The starting design was a 113-residue nanobody directed at the malolactic regulator of Streptococcus. Residues are numbered sequentially along each chain, without an antibody numbering scheme.

Target sequence: MNLKDLQYFYDLCQLQSYTEVAKLHKVSQPSISYAIKRLEESFNCKLIHHDPSHRSFKLTPQGQILLKHTEKILSEVISTRKEINRSLAQYSTVGFPPIIIQYLFAALNEKDKFDFLKRYALSVVAP

Starting nanobody: QVQLQESGGGLVQPGGSLRLSCAASGTGASIDYVGWYRQAPGKERELVASIFGSGPPRYAESVEGRFTISRDNVKNTLYLQMNSLKPEDTAMYYCRDILSDSWGQGTQVTVSS

A model of the two together, with the target as the first chain:
């Protein structure tokens, strides 16, 4: 089980079309089908019903459980990235608006530009 | 038991607008994993728009830029703002809660000159 498979499952529940999920992620439709298959193998259960009568997309009870937890997992990944980026940005003692950074960068020689970029990259995502 | 009630359908001219509402009620009613669907005569029911959790809304390609899904968690109500309506938007419109597999009774939208 991996995060990409969970992302594909989440989007499939929302879009209810393998073709549209494949288009969204710029991958082949079989890639989406394989992701669902891997999740079903990992949990040893069916997650999605395909109704032969061509009615609406439907989750199994296990699929409903996974959908709720998948949202939380994906949300936590996003929050983790934001927190790490904020932590890295707080390394600098000074946060500048981007326009001020451009002025300061333009005034530096090549060595000082390199040092400035290292410090600025650490501070750009500060709240 | 989640209960869903659609309203706001009607007859409208091409280029016109309508706002559909879907009120959710019942024990444990929520609008967290919800969408609007439509079924034209002789066609399969199709997903029009959906909104899941705190994520961005998603739209069918045929309605992108013209329809807007939204919800009011205080009123437990799902909305579909439909602008620049076309004759091909004529259908019965349904709201659905994915987790309970609950459907409303539908509201008719007719776009006719």
């Amino acid at each position: 089980m991996n995060l990409k498979d969970l992302q594909y499952f989440y989007d499939l529940c929302q879009l209810q079309s393998y073709t549209e999920v494949a288009k969204l992620h710029k991958v082949s439709q079989p890639s989406i089908s394989y992701a669902i298959k891997r999740l079903e193998e990992s949990f040893n259960c069916k997650l999605i019903h395909h109704d032969p009568s061509h009615r609406s997309f439907k989750l199994t009870p296990q699929g409903q459980i996974l959908l709720k937890h998948t949202e939380k997992i994906l949300s936590e990944v996003i929050s983790t990235r934001k927190e790490i980026n904020r932590s890295l940005a707080q390394y600098s003692t000074v946060g500048f608006p981007p326009i001020i950074i451009q002025y300061l960068f333009a005034a530096l020689n090549e060595k000082d530009k390199f040092d400035f970029l290292k410090r600025y990259a650490l501070s750009v995502v500060a709240p | 038991q989640v209960q869903l009630q659609e309203s706001g359908g009607g007859l409208v001219q091409p280029g016109g607008s309508l706002r559909l509402s879907c009120a959710a009620s019942g024990t444990g009613a929520s609008i967290d994993y919800v969408g609007w669907y439509r079924q034209a005569p002789g066609k399969e029911r199709e997903l029009v728009a959906s909104i899941f959790g705190s994520g961005p809304p998603r739209y069918a390609e045929s309605v992108e830029g013209r329809f807007t899904i939204s919800r009011d968690n205080v009123k437990n109500t799902l909305y579909l703002q439909m602008n620049s309506l076309k004759p091909e938007d004529t259908a019965m419109y349904y709201c659905r809660d994915i987790l309970s597999d609950s459907w409303g009774q539908g509201t008719q939208v007719t776009v006719s000159s």

All structures were computed rather than measured, and every effect described rests on how a structure prediction model scored the interface.

The nanobody's CDR2 lay against the target's helices, with F52 packed among target Y10, C13, Q14 and L67, and R58 resting on target Q14 and L15. Y33 in CDR1 and the backbone of S54 in CDR2 hydrogen-bonded to target E71. In CDR3, R96 and D101 engaged a target strand at F57 and K58, while L99 lay against target Q64 and K68. Framework residues Y37 and L47 met target Q16.

## Design 1: I51L, P57N

The CDR2 mutations I51L and P57N were together predicted to be helpful, and the design became the parent sequence. Both original residues had only grazed target Q14; N57 still did, and L51 made no lasting contact. Nearby, the binder's S54 gained a side-chain hydrogen bond to target E71, suggesting an indirect benefit through loop shape.

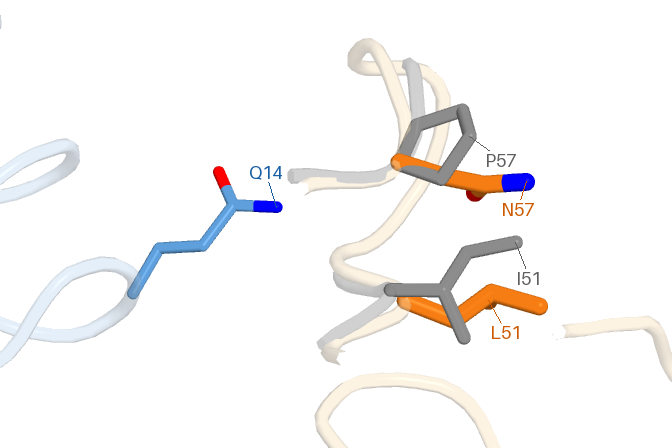
I51L and P57N are shown near target Q14, with old side chains gray, new ones orange and target residues blue. Here and below, any dashes link polar atoms that lie close in one sampled model; the discussion ignores those that don't recur across predictions.

## Design 2: S54F, P56R, R58W

With S54F, P56R and R58W, computed binding went down sharply, and the model could not place the nanobody reliably. The parent's S54 had hydrogen-bonded to target E71, its P56 backbone to target Q14, and its R58 had packed against target Q14, L15 and L24. Any of the three changes could have been responsible.

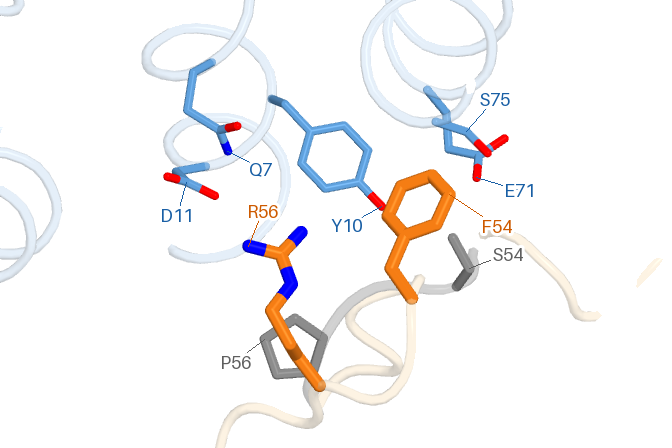
S54F and P56R are overlaid on the parent pose near target Y10, D11 and E71.

## Design 3: S54F

S54F alone was far inferior by the score, leaving no dependable pose. Phenylalanine is bulky and lacks the hydroxyl that serine offered to the carboxylate of target E71, so this site probably favored a small hydrogen-bond donor.

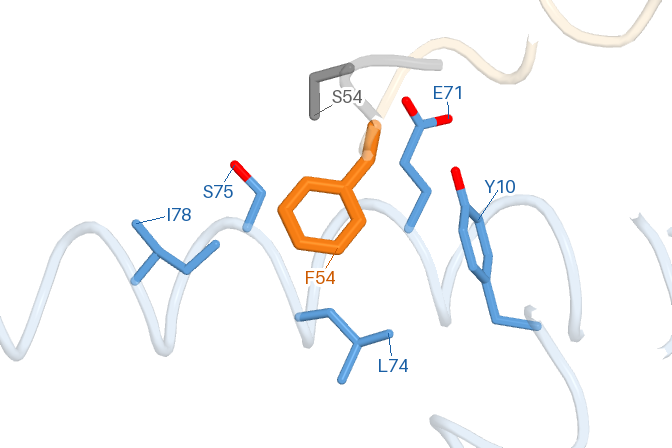
S54F is shown with target Y10, E71, L74 and S75.

## Design 4: F52L

F52L was predicted to be very damaging, and the binder's placement became uncertain. The phenyl ring had spanned target Y10, C13, Q14 and L67, with a backbone hydrogen bond to Y10. In this parent sequence, the smaller leucine may have been unable to support that arrangement.

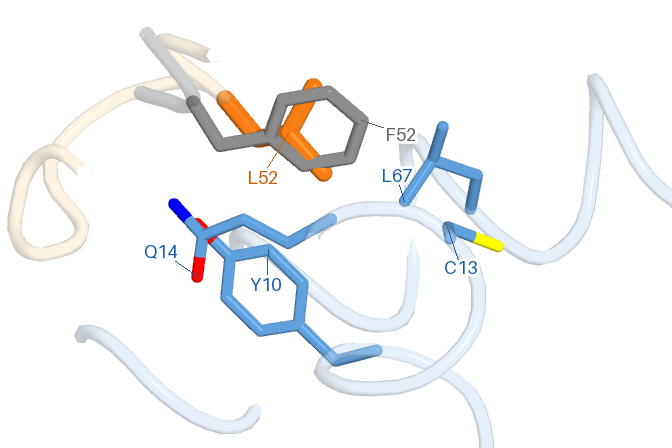
F52L is shown with target Y10, C13, Q14 and L67.

## Design 5: R58L

Predicted binding was much weaker with R58L, and no clear pose emerged. Leucine might seem suited to target L15 and L24, but arginine's long reach and polar tip apparently mattered, perhaps in also covering target Q14.

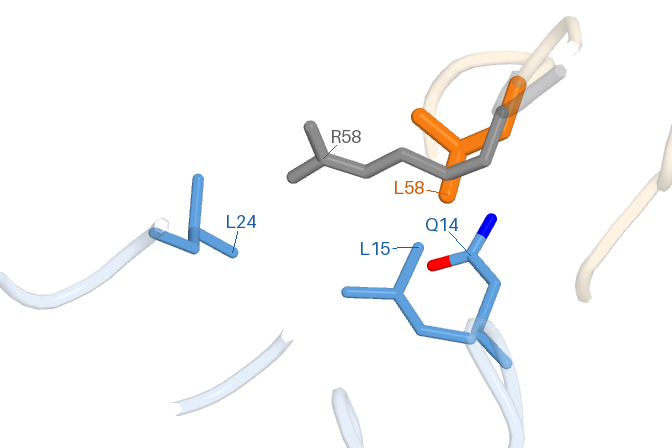
R58L is shown with target Q14, L15 and L24.

## Design 6: F52R, R58K, L99R

Combining F52R, R58K and L99R was predicted to be very harmful, and the docking was unresolved. Charge replaced two hydrophobic side chains, including L99 beside the positive target K68, while lysine kept the charge at binder position 58 without the guanidinium group. These effects could not be separated.

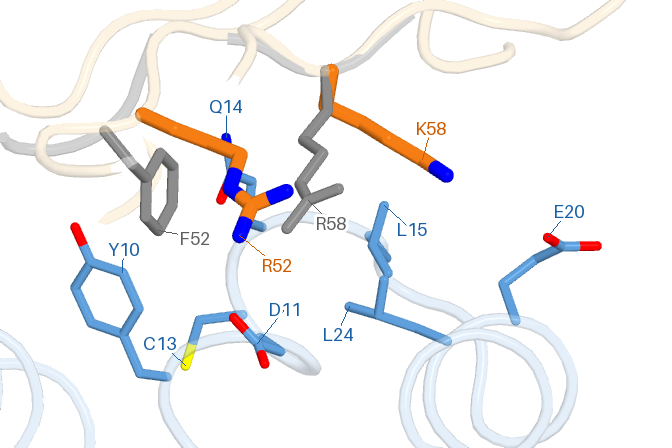
F52R and R58K are overlaid on the parent pose near target Y10, D11, Q14 and L15.

## Design 7: G53K, P56T, S100T

The design carrying G53K, P56T and S100T was superior by the score and became the parent sequence. The new residues added little directly: K53 skimmed target E71, T56 kept the backbone hydrogen bond to target Q14, and T100, like serine, made no steady contact.

Elsewhere, the binder's R58 gained a salt bridge to target D11, S50 bonded to the target Q14 backbone, and S54 packed against target E71, although F52 lost its bond to target Y10. Replacing glycine and proline changes a loop's allowed conformations, which may have repositioned these neighbors.

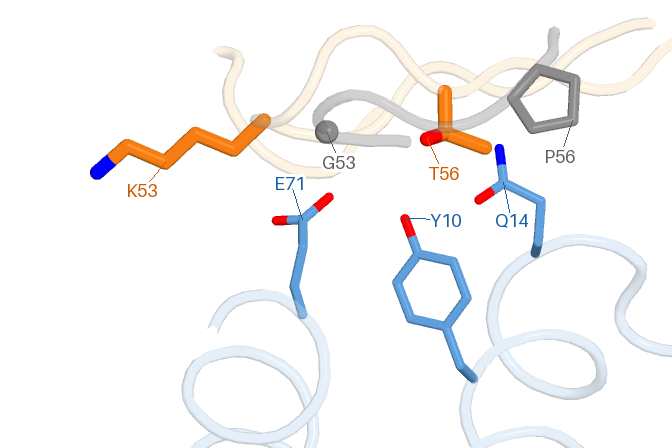
G53K and P56T are shown with target Y10, Q14 and E71.

## Design 8: S50T, R96Q, D101E

Computed binding fell steeply with S50T, R96Q and D101E, and no trustworthy pose remained. In the parent, S50 had bonded to target Q14, R96 to target Q16 and the F57 backbone, and D101 had paired with target K58. Even modest substitutions alter reach and branching, which could have disturbed this polar network.

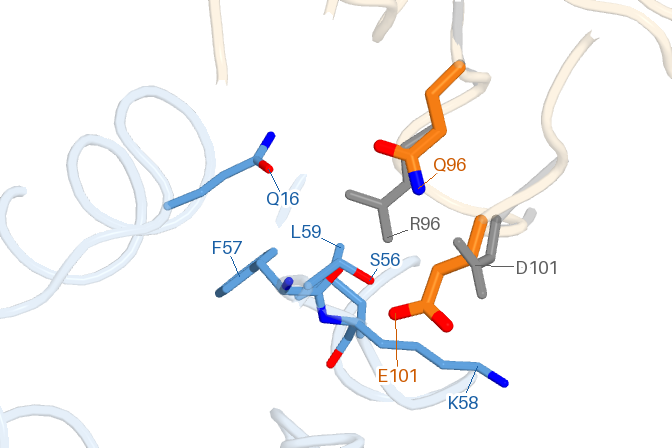
R96Q and D101E are overlaid on the parent pose near target Q16, F57 and K58.

## Design 9: S50K, L51M, S54A

S50K, L51M and S54A together were far inferior by the score, with the binder's position left in doubt. L51 had hardly met the target, but the serines had hydrogen-bonded to target Q14 and E71. Losing both hydroxyls was a plausible cause, though neither change was tested alone.

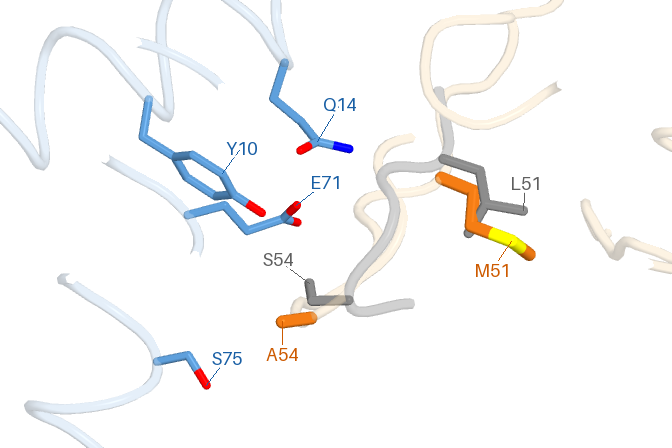
L51M and S54A are overlaid on the parent pose near target Q14 and E71.

## Design 10: S54G, R58G, R96Y

The set S54G, R58G and R96Y was predicted to be highly damaging and gave no settled pose. The glycines removed the side chains that had bonded to target E71 and D11, while tyrosine replaced the arginine that had reached target Q16 and F57.

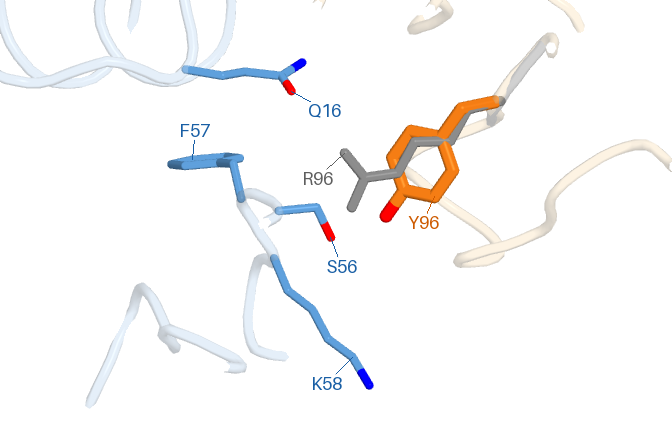
R96Y is overlaid on the parent pose near target Q16, F57 and K58.

## Design 11: S54F

When S54F was made in the parent from design 7, predicted binding was weaker. The nanobody adopted a different pose, with F54 packed against target Y10, E71, L74 and S75 and its backbone bonded to target Q7. This new packing apparently did not repay the loss of serine's hydrogen bonds to target E71.

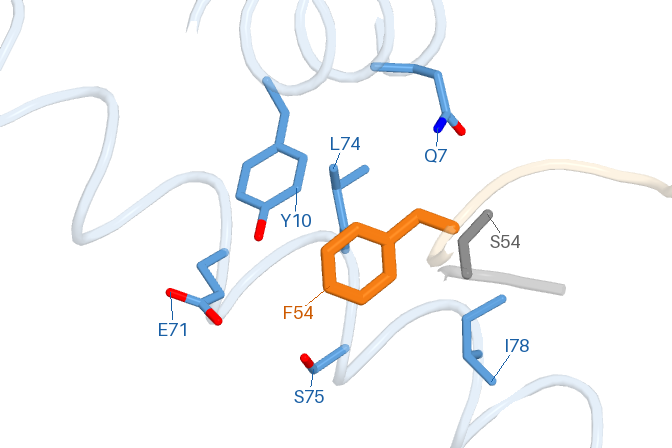
S54F is shown near target Q7, Y10, E71 and L74, with the parent overlaid on the new pose.

## Design 12: F52N

F52N was predicted to be strongly harmful, and the model found no convincing placement. A short polar amide probably made a poor substitute for a hydrophobic side chain against target Y10, C13 and L67.

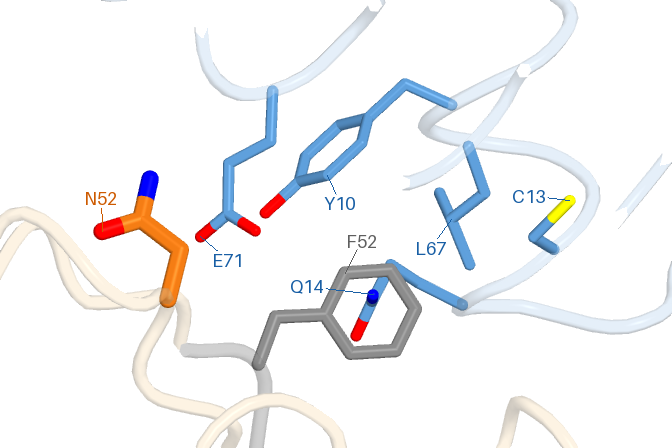
F52N is shown with target Y10, C13, Q14 and L67.

## Design 13: Y33Q

Y33Q in CDR1 sent computed binding far down and left the pose undetermined. Tyrosine had packed against target L67, K68 and E71 and hydrogen-bonded to E71. Glutamine can also donate hydrogen bonds, so the missing ring surface or reach may have been the problem.

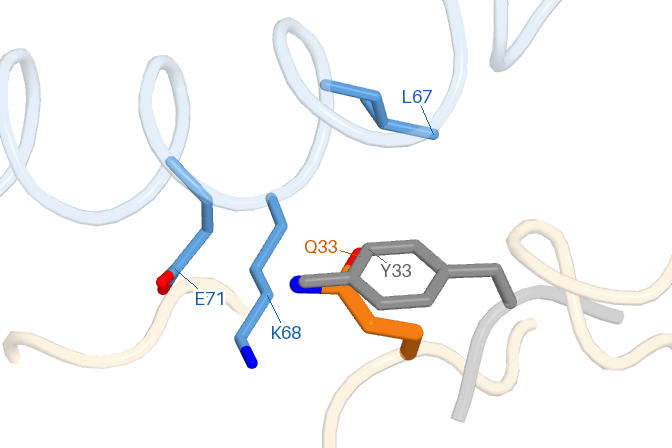
Y33Q is shown with target L67, K68 and E71.

## Design 14: F52L

Made in the parent from design 7, F52L was predicted to be advantageous and was carried forward. Leucine packed against target Y10 and E71, giving up the ring's contacts with target C13, Q14 and L67. The binder's Y37 gained a bond to the target Q14 backbone, and R96 bonded to the target C13 backbone and packed on Q16. Meanwhile, Y33 left target L67 and E71.

The same mutation had fared very poorly in design 4, whose parent lacked only K53, T56 and T100. One or more of these evidently let the interface rearrange around leucine.

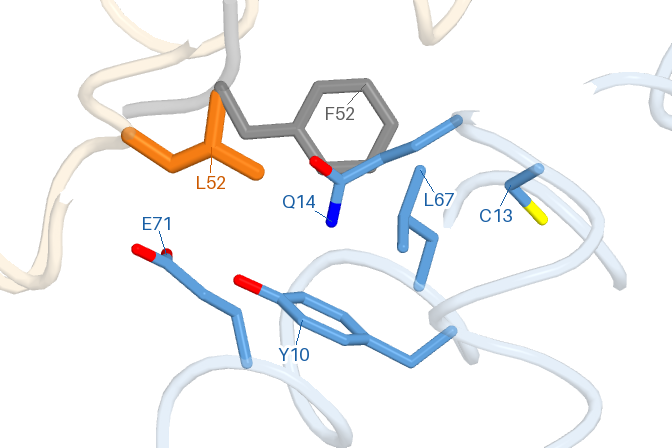
F52L is shown with target Y10, C13, Q14, L67 and E71.

## Design 15: L52I, S54K

Predicted binding was far weaker with L52I and S54K, and no reliable pose was obtained. Isoleucine branches closer to the backbone and may have fitted poorly against target Y10 and E71. Lysine complements E71 in charge, but may have been too long to replace serine's close hydrogen bond.

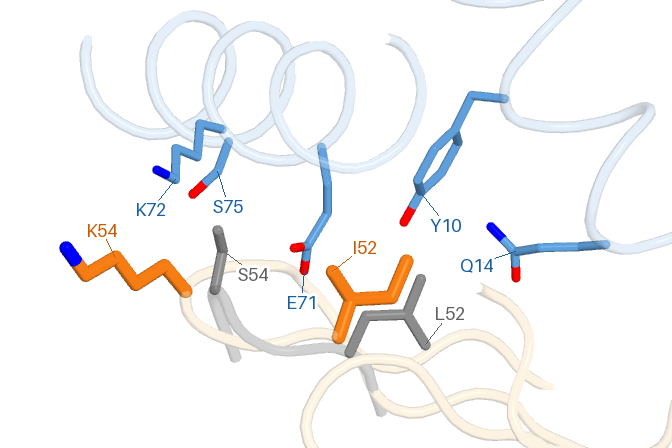
L52I and S54K are overlaid on the parent pose near target Y10, E71 and S75.

## Design 16: L52F, K53G, T56P

The reversions L52F, K53G and T56P were far inferior by the score. The pose shifted, restoring the starting contacts of the binder's F52, P56 and Y33. However, R58 lost its salt bridge to target D11, and Y37 and R96 lost their bonds to the backbone of target Q14 and C13. Those polar links seemed to be worth more than the recovered aromatic packing.

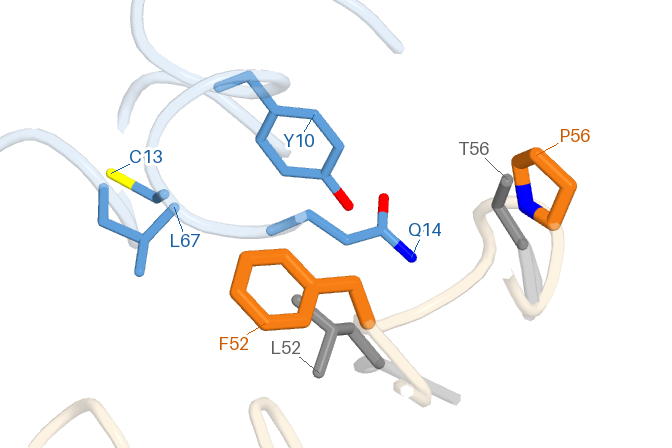
L52F and T56P are shown near target Y10, C13, Q14 and L67, with the parent overlaid on the new pose.

## Design 17: K53N

K53N was predicted to be very harmful. Lysine had only brushed target E71, whereas N53 packed against it and added a backbone hydrogen bond. The binder's S54, however, lost its side-chain bond to E71 and leaned on target S75, while I98 moved from target C13 to L67. Losing that bond, or the positive charge near E71, may explain the decline.

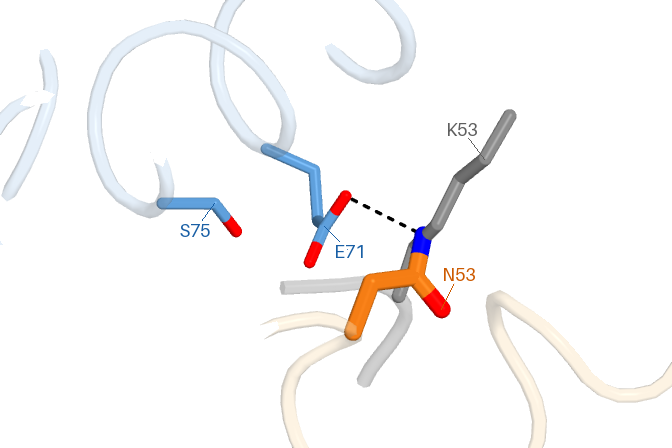
K53N is shown near target E71 and S75, with the parent overlaid on the new pose.

## What the target favors

Design 14 was the best overall, carrying I51L, F52L, G53K, P56T, P57N and S100T. It was far superior to the start by the score, although its predicted interface was only moderately confident.

Final nanobody: QVQLQESGGGLVQPGGSLRLSCAASGTGASIDYVGWYRQAPGKERELVASLLKSGTNRYAESVEGRFTISRDNVKNTLYLQMNSLKPEDTAMYYCRDILTDSWGQGTQVTVSS

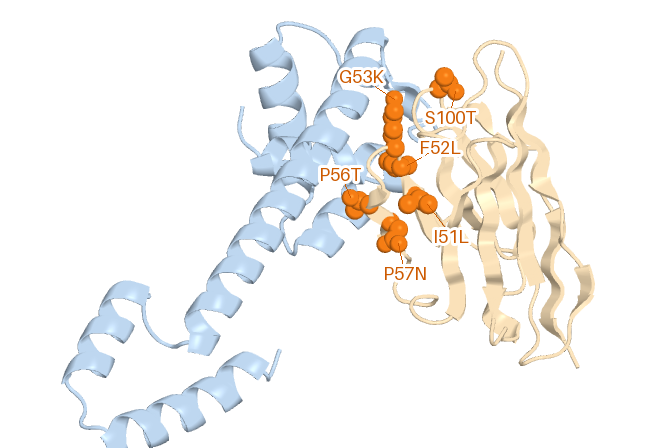
The final complex is shown with the target pale blue, the binder pale orange and the mutated side chains as orange spheres.

The predictions favor a CDR2 that engages two acidic target residues: a small serine at binder position 54 bonding to E71, and an arginine at 58 pairing with D11. Between them, position 52 needs a hydrophobic side chain against target Y10, with leucine preferred only in the background containing K53, T56 and T100. Lysine is favored over asparagine at 53 despite its slight contact, and tyrosine over glutamine at 33, at least alongside F52.

The rest of the modelled interface rests on hydrogen bonds from the binder's Y37, S50, R96 and D101 to target C13, Q14 and Q16, with hydrophobic I98 against target C13 and L99 against target Q64, L67 and K68. None of these binder residues was tested alone.

The predictions discourage bulk at binder position 54, polar residues at 52 and shorter side chains at 58. They also caution against judging a mutation by the contacts it adds, since its effect can depend on the surrounding sequence and on the bonds its neighbors lose.